Edits to a minibinder against a DUF386 domain-containing protein

The target was a DUF386 domain-containing protein from Vagococcus zengguangii.

Target sequence: MLMDRYFVKDHHTLEKLAHFWPKIVELIEEIKVGHYSNGSHELSEGLTMNIFGYETNNQEERLFEVHQENIDIHVVLAGMEQVQLLMPGNYAEVVYDLSTDSATFQEVSDEKISCVIGDILVIDTEIAHKTGIMLEEKQAIKKVVFKLKV

Starting binder sequence: MSREVFVESRGGIEMSVSENPNDSVTLTFRDPEGFRLIIVFPREKAEPYLASHSELFNLAILLRRRRRR

Folding the sequences together gives this model.
Amino acid sequence: MLMDRYFVKDHHTLEKLAHFWPKIVELIEEIKVGHYSNGSHELSEGLTMNIFGYETNNQEERLFEVHQENIDIHVVLAGMEQVQLLMPGNYAEVVYDLSTDSATFQEVSDEKISCVIGDILVIDTEIAHKTGIMLEEKQAIKKVVFKLKV
Amino acid sequence: MSREVFVESRGGIEMSVSENPNDSVTLTFRDPEGFRLIIVFPREKAEPYLASHSELFNLAILLRRRRRR
């Protein structure tokens, strides 16, 4: 059954998220107290995180990014940003860089979420996201992004 | 325009479900101290995520507990 195949994939993704969630939550608190430097950290099989900062910008200066095998968990540590989203089927076919599990492209979306300190945004595979968009003016943002292989 | 279509509270956490114009659904968990856990998925995936909302409540509860330490 087509629904059985689709349901099994989504159930597996949620199981992976629940399994790693306690560690992700602990890591967020350890990052807040300064236990990790900026940069990429491989934490365990299928879980990595990137801690970084930059200046937010006009949406025209930002690219959509999308992943096939990893879900993203975005946590704002300082500052704020707008995130635009595009669902599967609402962007043109892309060529993935398999070494980074990513593709990028130019587009604009009306689906927007404002993210501030205290927000955690979970983005499933194949949902394209444009981050780092300024709200009112350019400002510094610091964030961690967890990648969880599913 | 997004519209809120369902709200449920459990353990001091409020869950809301919002339908968005681009065939996405947003599931938001909010605690009294202001954090938000936001999960976005395509409309066609809504059934498995909504069927699992009790499990997703547990994610938000754990997040709240760790922040309070």

All structures and binding outcomes described here were computed, and none was measured.

S24K/I38Q/I39Y/K45Y, within the binding region of the binder, was predicted to strongly disfavor binding relative to the starting design, which remained the parent (the best design so far). In the parent, I38 on the binder's fourth strand paired its backbone with target I120 and V122 and packed against target I113 and L121, while K45 formed a salt bridge with target D124. The variant docked differently, with Q38 paired to target D4 and Y6. Polar glutamine probably suited the original hydrophobic site poorly, although the edits were not separated.

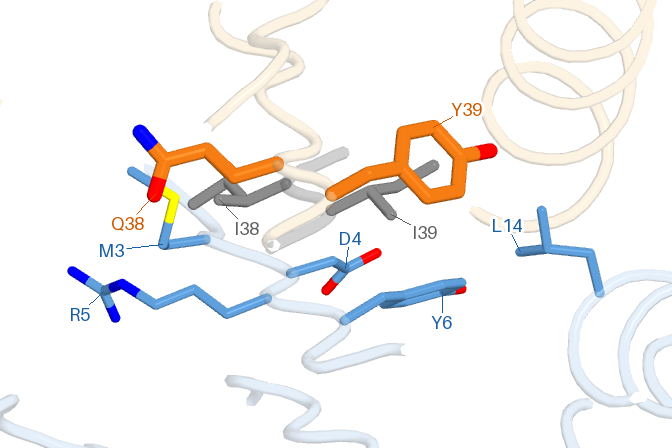
I38Q/I39Y near target D4, Y6 and L14, with the parent overlaid on the new pose and old side chains in gray, new ones in orange and target residues in blue. Here and below, any dashes link polar atoms that lie close in one sampled model; the discussion ignores those that don't recur across predictions.

Binding was modelled for I38V/I39A/E44F/L59N, which hurt it severely. The strand again moved to target D4 and Y6. I39 had packed against target V122, and L59, on the binder's helix, against target L17, A18 and W21. A39 barely reached target Y6, and N59 lay against target L14 and E15. Removing hydrophobic bulk from both strand and helix may have destabilized the original pose.

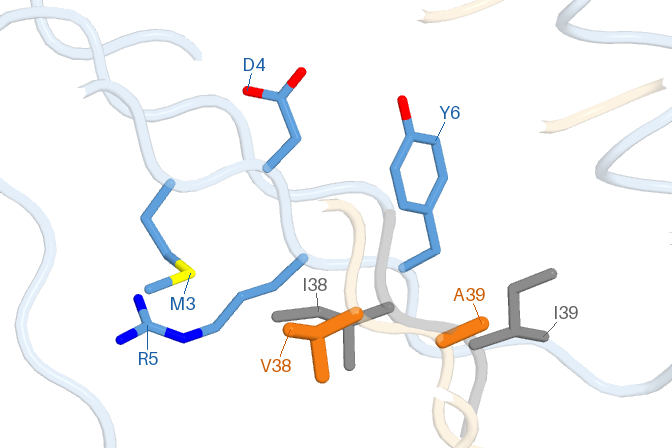
I38V/I39A near target D4 and Y6, with the parent overlaid on the new pose.

Incorporating S24N/L37M/V40N/L56F was expected to reduce affinity. L37 had contacted target W21 and I120, and V40 had packed against target L85 while pairing with target V122. In a different pose, M37 met target Y6 and L14, and N40 paired with target V8. The hydrogen bond from position 24 to target E111 was also gone. Asparagine was plausibly too polar for the site beside target L85.

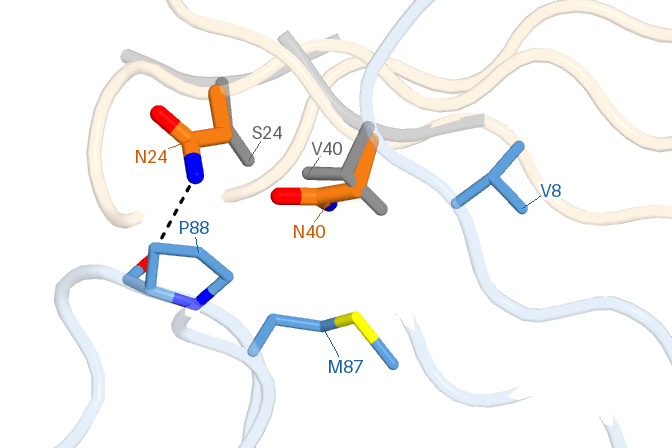
V40N/S24N near target V8, M87 and P88, with the parent overlaid on the new pose.

N22E/F41R/L59G/R66K appeared in the model to diminish affinity sharply. E22 placed a negative loop charge beside target E111. G59 kept a backbone hydrogen bond to target W21 but had no side chain to cover target L17, A18 and W21. New salt bridges from R41 to target D10 and D124 apparently could not offset the repulsion and lost packing.

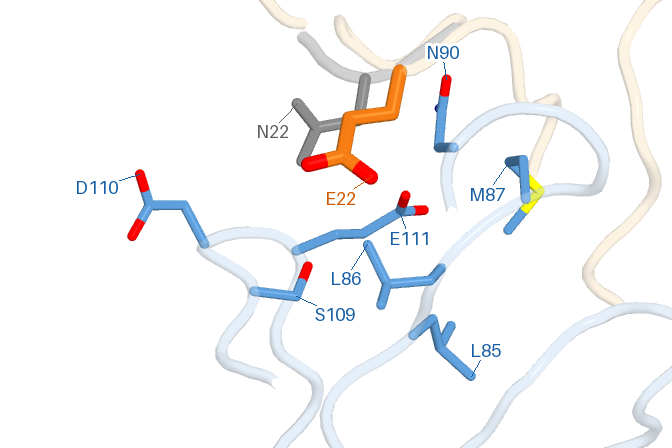
N22E beside target M87, N90, D110 and E111.

Variant E44V/P48K was predicted to be affinity-preserving, and the parent was kept. Both edits lay early in the binder's helix. Neither E44 nor V44 held a steady contact, and K48 touched target D10, as proline had, and also target H11. The similar contacts were consistent with the neutral result.

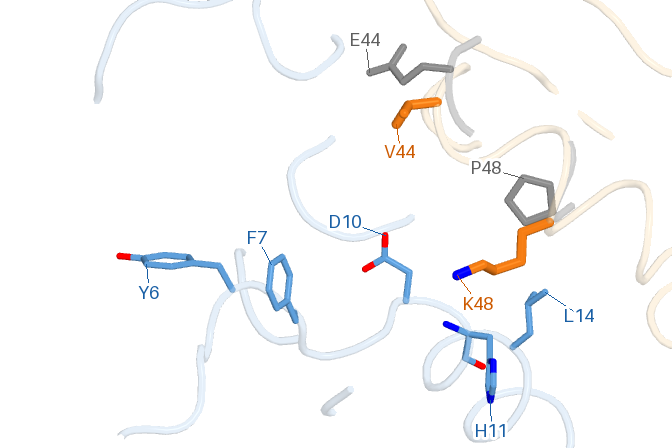
P48K/E44V near target Y6, D10 and H11.

R36H/I38V/E44F/L56D was computed to disfavor binding. R36, on the fourth strand, had formed a salt bridge with target D119 and hydrogen bonds to the backbone of target S114, G118 and I120. Histidine is shorter and mostly uncharged, so it was unlikely to reproduce the side-chain interactions. The strand relocated, with H36 paired to target D4 and V38 to target D4 and Y6.

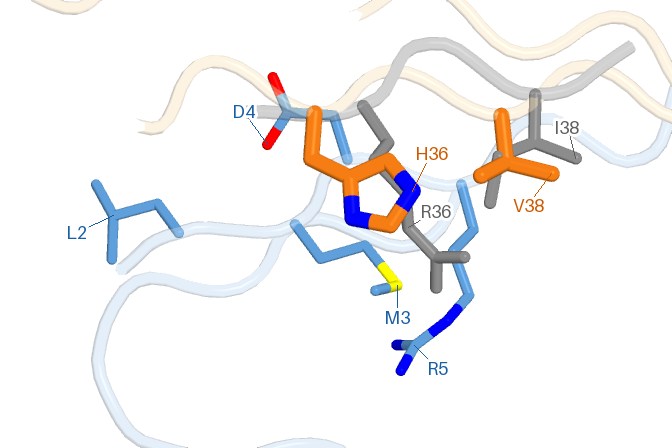
I38V/R36H near target M3 and D4, with the parent overlaid on the new pose.

Binding was modelled for I38V/V40F/L59M/L63V, which hurt it. Here V38 kept the contacts of isoleucine, so valine did not by itself force the strand to move. F40 reached target I113 and L121 in addition to L85. On the helix, M59 lost target A18, V63 traded target V25 for W21, and L62 lost target W21. Poorer helix packing or crowding by F40 could have been responsible.

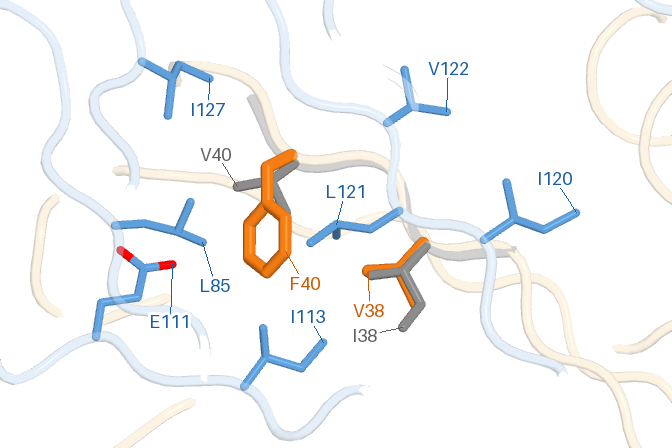
V40F/I38V among target L85, I113, L121 and V122.

Incorporating N20L/V40D was expected to reduce affinity greatly. N20, on the second strand, had only grazed target E111, and L20 made no stable contact. D40 left target L85 and V122 and paired with target V8 in another pose. The cost of burying a carboxylate in a hydrophobic site was the likelier cause.

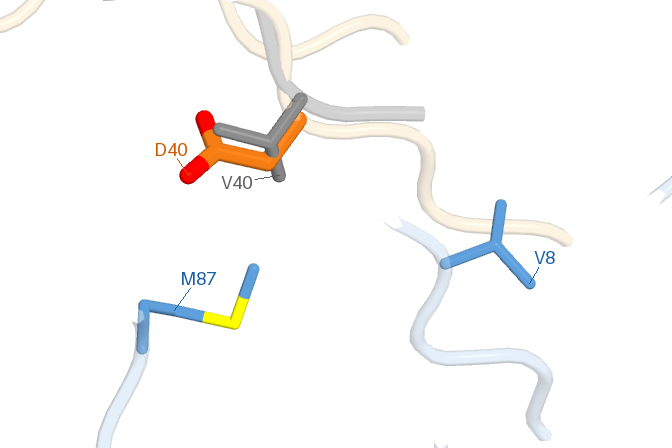
V40D near target V8 and M87, with the parent overlaid on the new pose.

L59I/R67L seemed to diminish predicted affinity substantially. The pose shifted, I59 contacted target L14 instead of L17, A18 and W21, and binder L62 lost target W21 and P22. Position 67 had been marginal and now made no lasting contact. Because isoleucine is as hydrophobic as leucine, the result suggested that side-chain shape mattered at position 59.

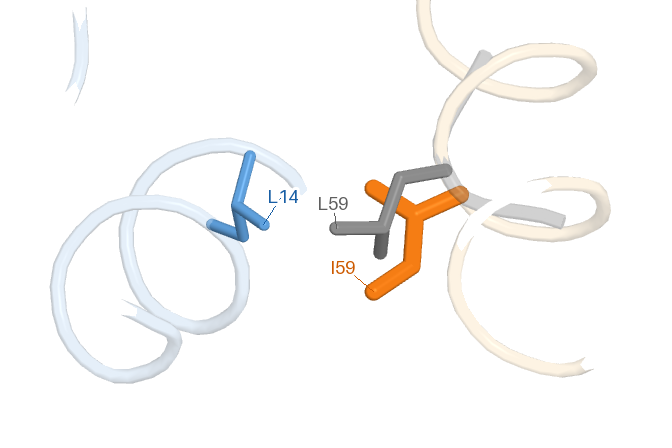
L59I beside target L14, with the parent overlaid on the new pose.

Variant F35L/P48K was predicted to be affinity-enhancing and became the parent. Position 35, on the fourth strand, lost a faint contact with target G118, and K48 only brushed target D10. Elsewhere, binder N20, V40 and F41 gained packing against target E111, I127 and D124, respectively, while binder Y49 lost its hydrogen bond to target D124. The edited residues' own contacts did not explain the gain. P48K had been neutral alongside E44V, which hinted at a role for F35L without isolating it.

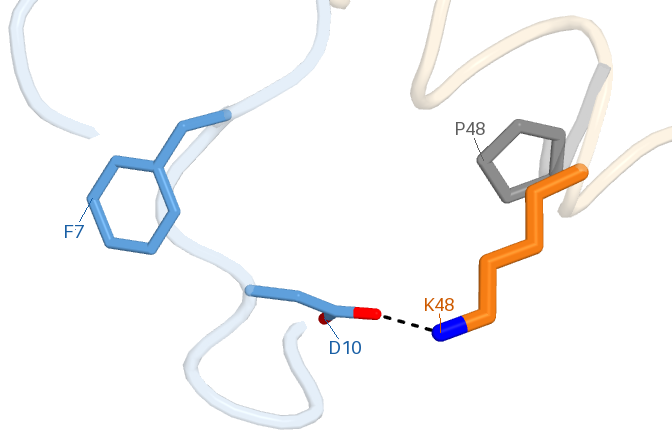
P48K near target F7 and D10.

S24K/L37F/P42E/R66H was computed to strongly disfavor binding. K24 stayed against target M87 and E111 but lacked the serine's hydrogen bond, and F37 added target V122 to its contacts with W21 and I120. E42, at the end of the strand, exchanged target M87 and D124 for P88, while H66 stayed on target V25. Crowding at position 37 or an acid near target D124 may have contributed, but the contacts identified no single cause.

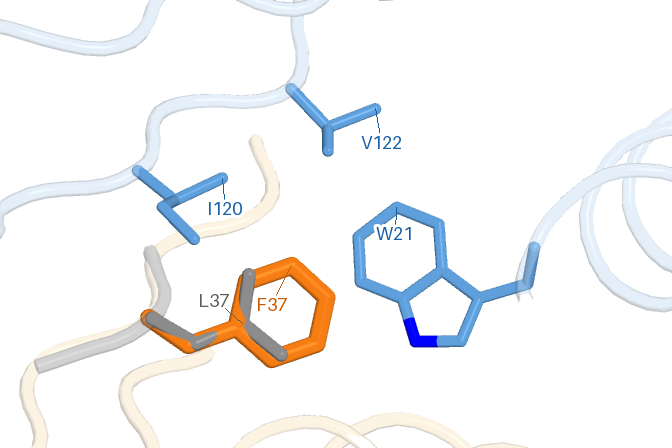
L37F beside target W21, I120 and V122.

Binding was modelled for D23G/V40I, which hurt it. G23, on the third strand, gave up a slight contact with target M87. I40 kept the backbone pairing and target L85, but packed against target I113 and L121 instead of I127, and binder I38 lost target I113. The extra carbon may have competed with I38 for space, and glycine may have loosened the third strand.

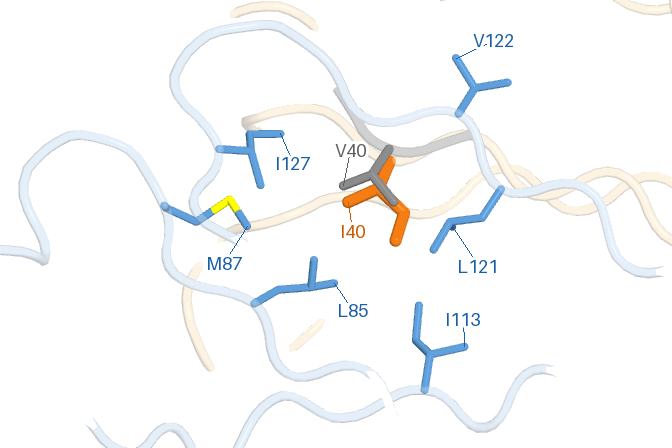
V40I among target L85, I113, L121 and I127.

Incorporating V17I/V40I was expected to reduce affinity sharply. Position 17, on the second strand, had no steady target contact before or after. I40 again turned toward target I113 and L121, this time also losing its backbone bond to target D124, and binder F41 and P42 lost their packing on that residue. Two unfavorable variants sharing V40I suggested that valine fitted better, though I17 might also have disturbed the binder's fold.

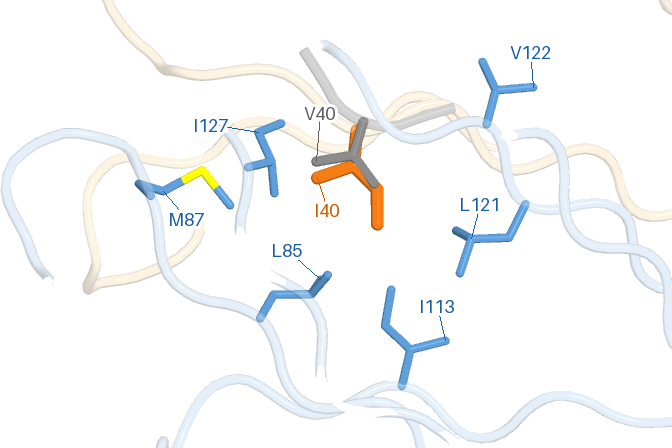
V40I near target L85, I113, L121 and V122.

R36F/F41W/K45L/L59A appeared in the model to diminish affinity severely. The variant could not be placed reliably on the target, so its contacts were unknown. The edits removed the charges that had paired R36 with target D119 and K45 with target D124, enlarged F41 beside target D124, and shortened L59 beside target W21. Weakening several anchors at once was a plausible explanation.

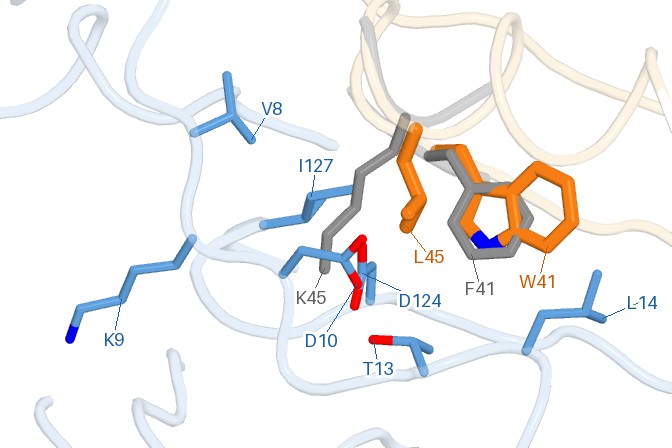
K45L/F41W near target D10, T13 and D124, with the variant overlaid on the parent's pose.

Variant N22W/D31L/E44I/L63W was predicted to be affinity-enhancing and was carried forward as the parent. N22 had rested on target M87, whereas W22 packed against target D110 and E111 and made a backbone hydrogen bond to target N90. Neighboring binder D23 gained contacts with target M87 and N90. I44 packed against target Y6, which glutamate had only grazed, and W63 added target W21 to V25 and I120. Position 31 made no steady contact. Broader packing at separate sites probably helped, but no edit could be credited alone.

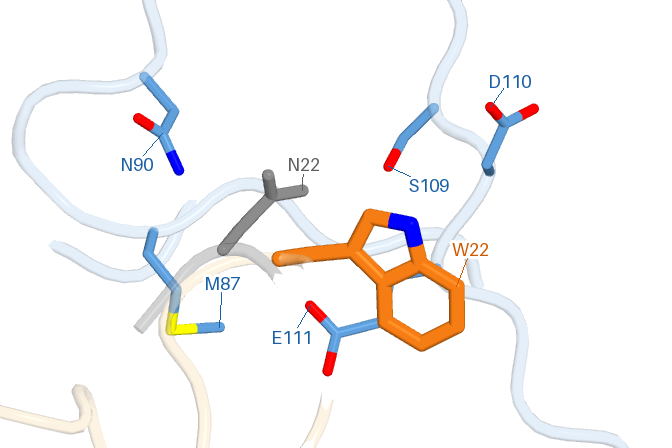
N22W beside target N90, D110 and E111.

W22S/S52A/L62E/W63L was computed to strongly disfavor binding. S22 lost target D110 but kept the bond to target N90 and gained one to target E111, and position 52 remained marginal. On the helix, E62 lost target P22 and L63 lost target W21. Reduced packing and a new charge on this hydrophobic patch offered a likely explanation.

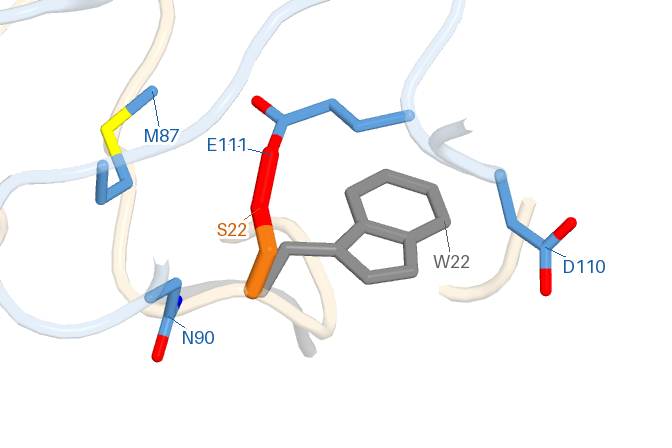
W22S near target N90, D110 and E111.

Binding was modelled for V7R/E14R/W22S/I44R, which neither helped nor hurt it, and the parent was kept. Binder positions 7 and 14 stayed off the interface. S22 replaced the tryptophan's packing on target D110 with contacts to target L86 and M87 and hydrogen bonds to target M87 and E111. R44 traded packing on target Y6 for salt bridges with target D10 and E126. Tryptophan was thus dispensable at position 22 in this setting, pointing to the helix edits as the likelier problem in the previous variant.

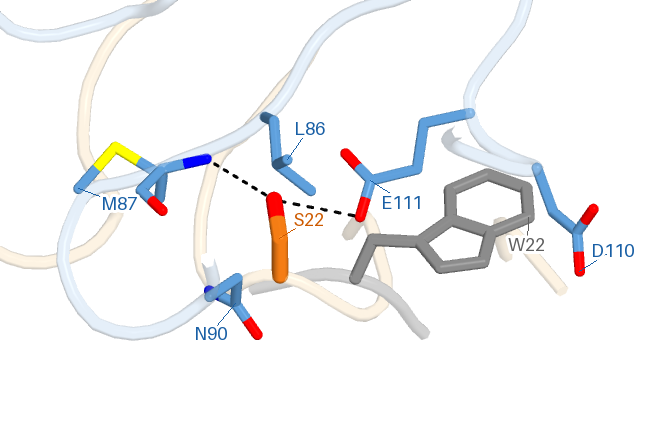
W22S among target L86, M87, N90 and E111.

Incorporating L37Y/E55R was expected to reduce affinity greatly. Y37 still touched target W21 and I120, but the pose shifted, and binder L59 lost target L17 and its hydrogen bond to target W21. Position 55 only exchanged a faint contact with target L14 for one with E15. As with L37F, an aromatic ring may have been too bulky for this site.

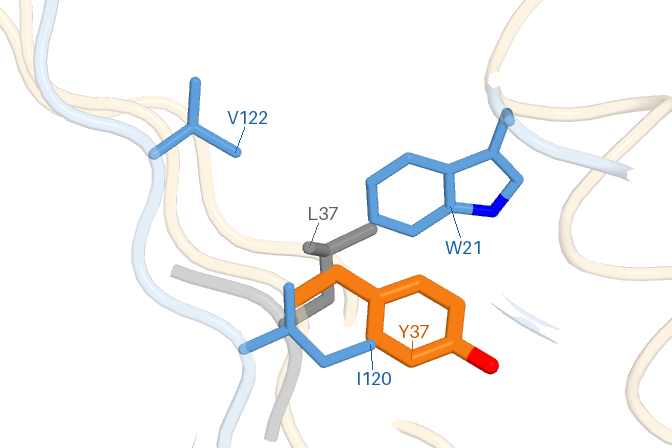
L37Y beside target W21, I120 and V122.

R36I/I39L/E55Q/L62V seemed to diminish predicted affinity severely, and no reliable pose emerged. Isoleucine could not supply the side-chain bonds of R36 to target S114 and D119. The other edits reshaped residues that had packed against target V122 (I39) and target W21 and P22 (L62), and altered the peripheral E55. Loss of the arginine was a likely contributor, as every variant replacing it had fared worse.

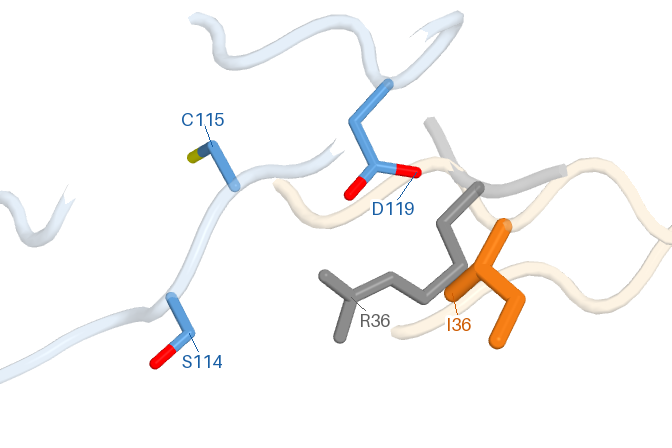
R36I near target S114, C115 and D119, with the variant overlaid on the parent's pose.

The best design overall carried N22W/D31L/F35L/E44I/P48K/L63W. It was predicted to bind far better than the starting design, with a confidently modelled interface.

Final binder sequence: MSREVFVESRGGIEMSVSENPWDSVTLTFRLPEGLRLIIVFPRIKAEKYLASHSELFNLAILWRRRRRR

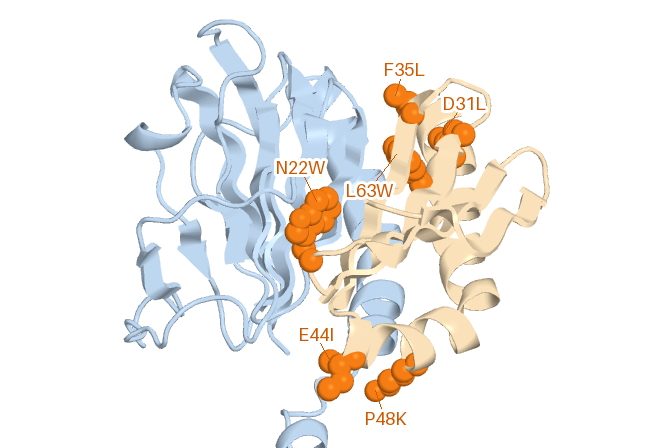
The final complex, with the target in pale blue, the binder in pale orange and side chains that differ from the start as orange spheres.

The predictions favored a binder strand paired with target I120 and V122, carrying arginine at position 36 for target S114 and D119, followed by the aliphatic run L37, I38, I39 and V40. They also favored a helix covering the hydrophobic patch around target W21, with leucine at positions 59 and 62 and room for tryptophan at 63. Binder K45 and K48 complemented target D124 and D10 in the final model. Position 44 accepted either isoleucine against target Y6 or arginine toward nearby acids, and position 22 accepted tryptophan or serine beside target N90 and E111.

Although most edits were not tested alone, the predictions argued against replacing R36 or L59, placing aromatic rings at position 37, and putting polar residues at 38 or 40 or anything larger than valine at 40. They also disfavored acidic side chains facing target E111 from position 22 or the target W21 patch from position 62.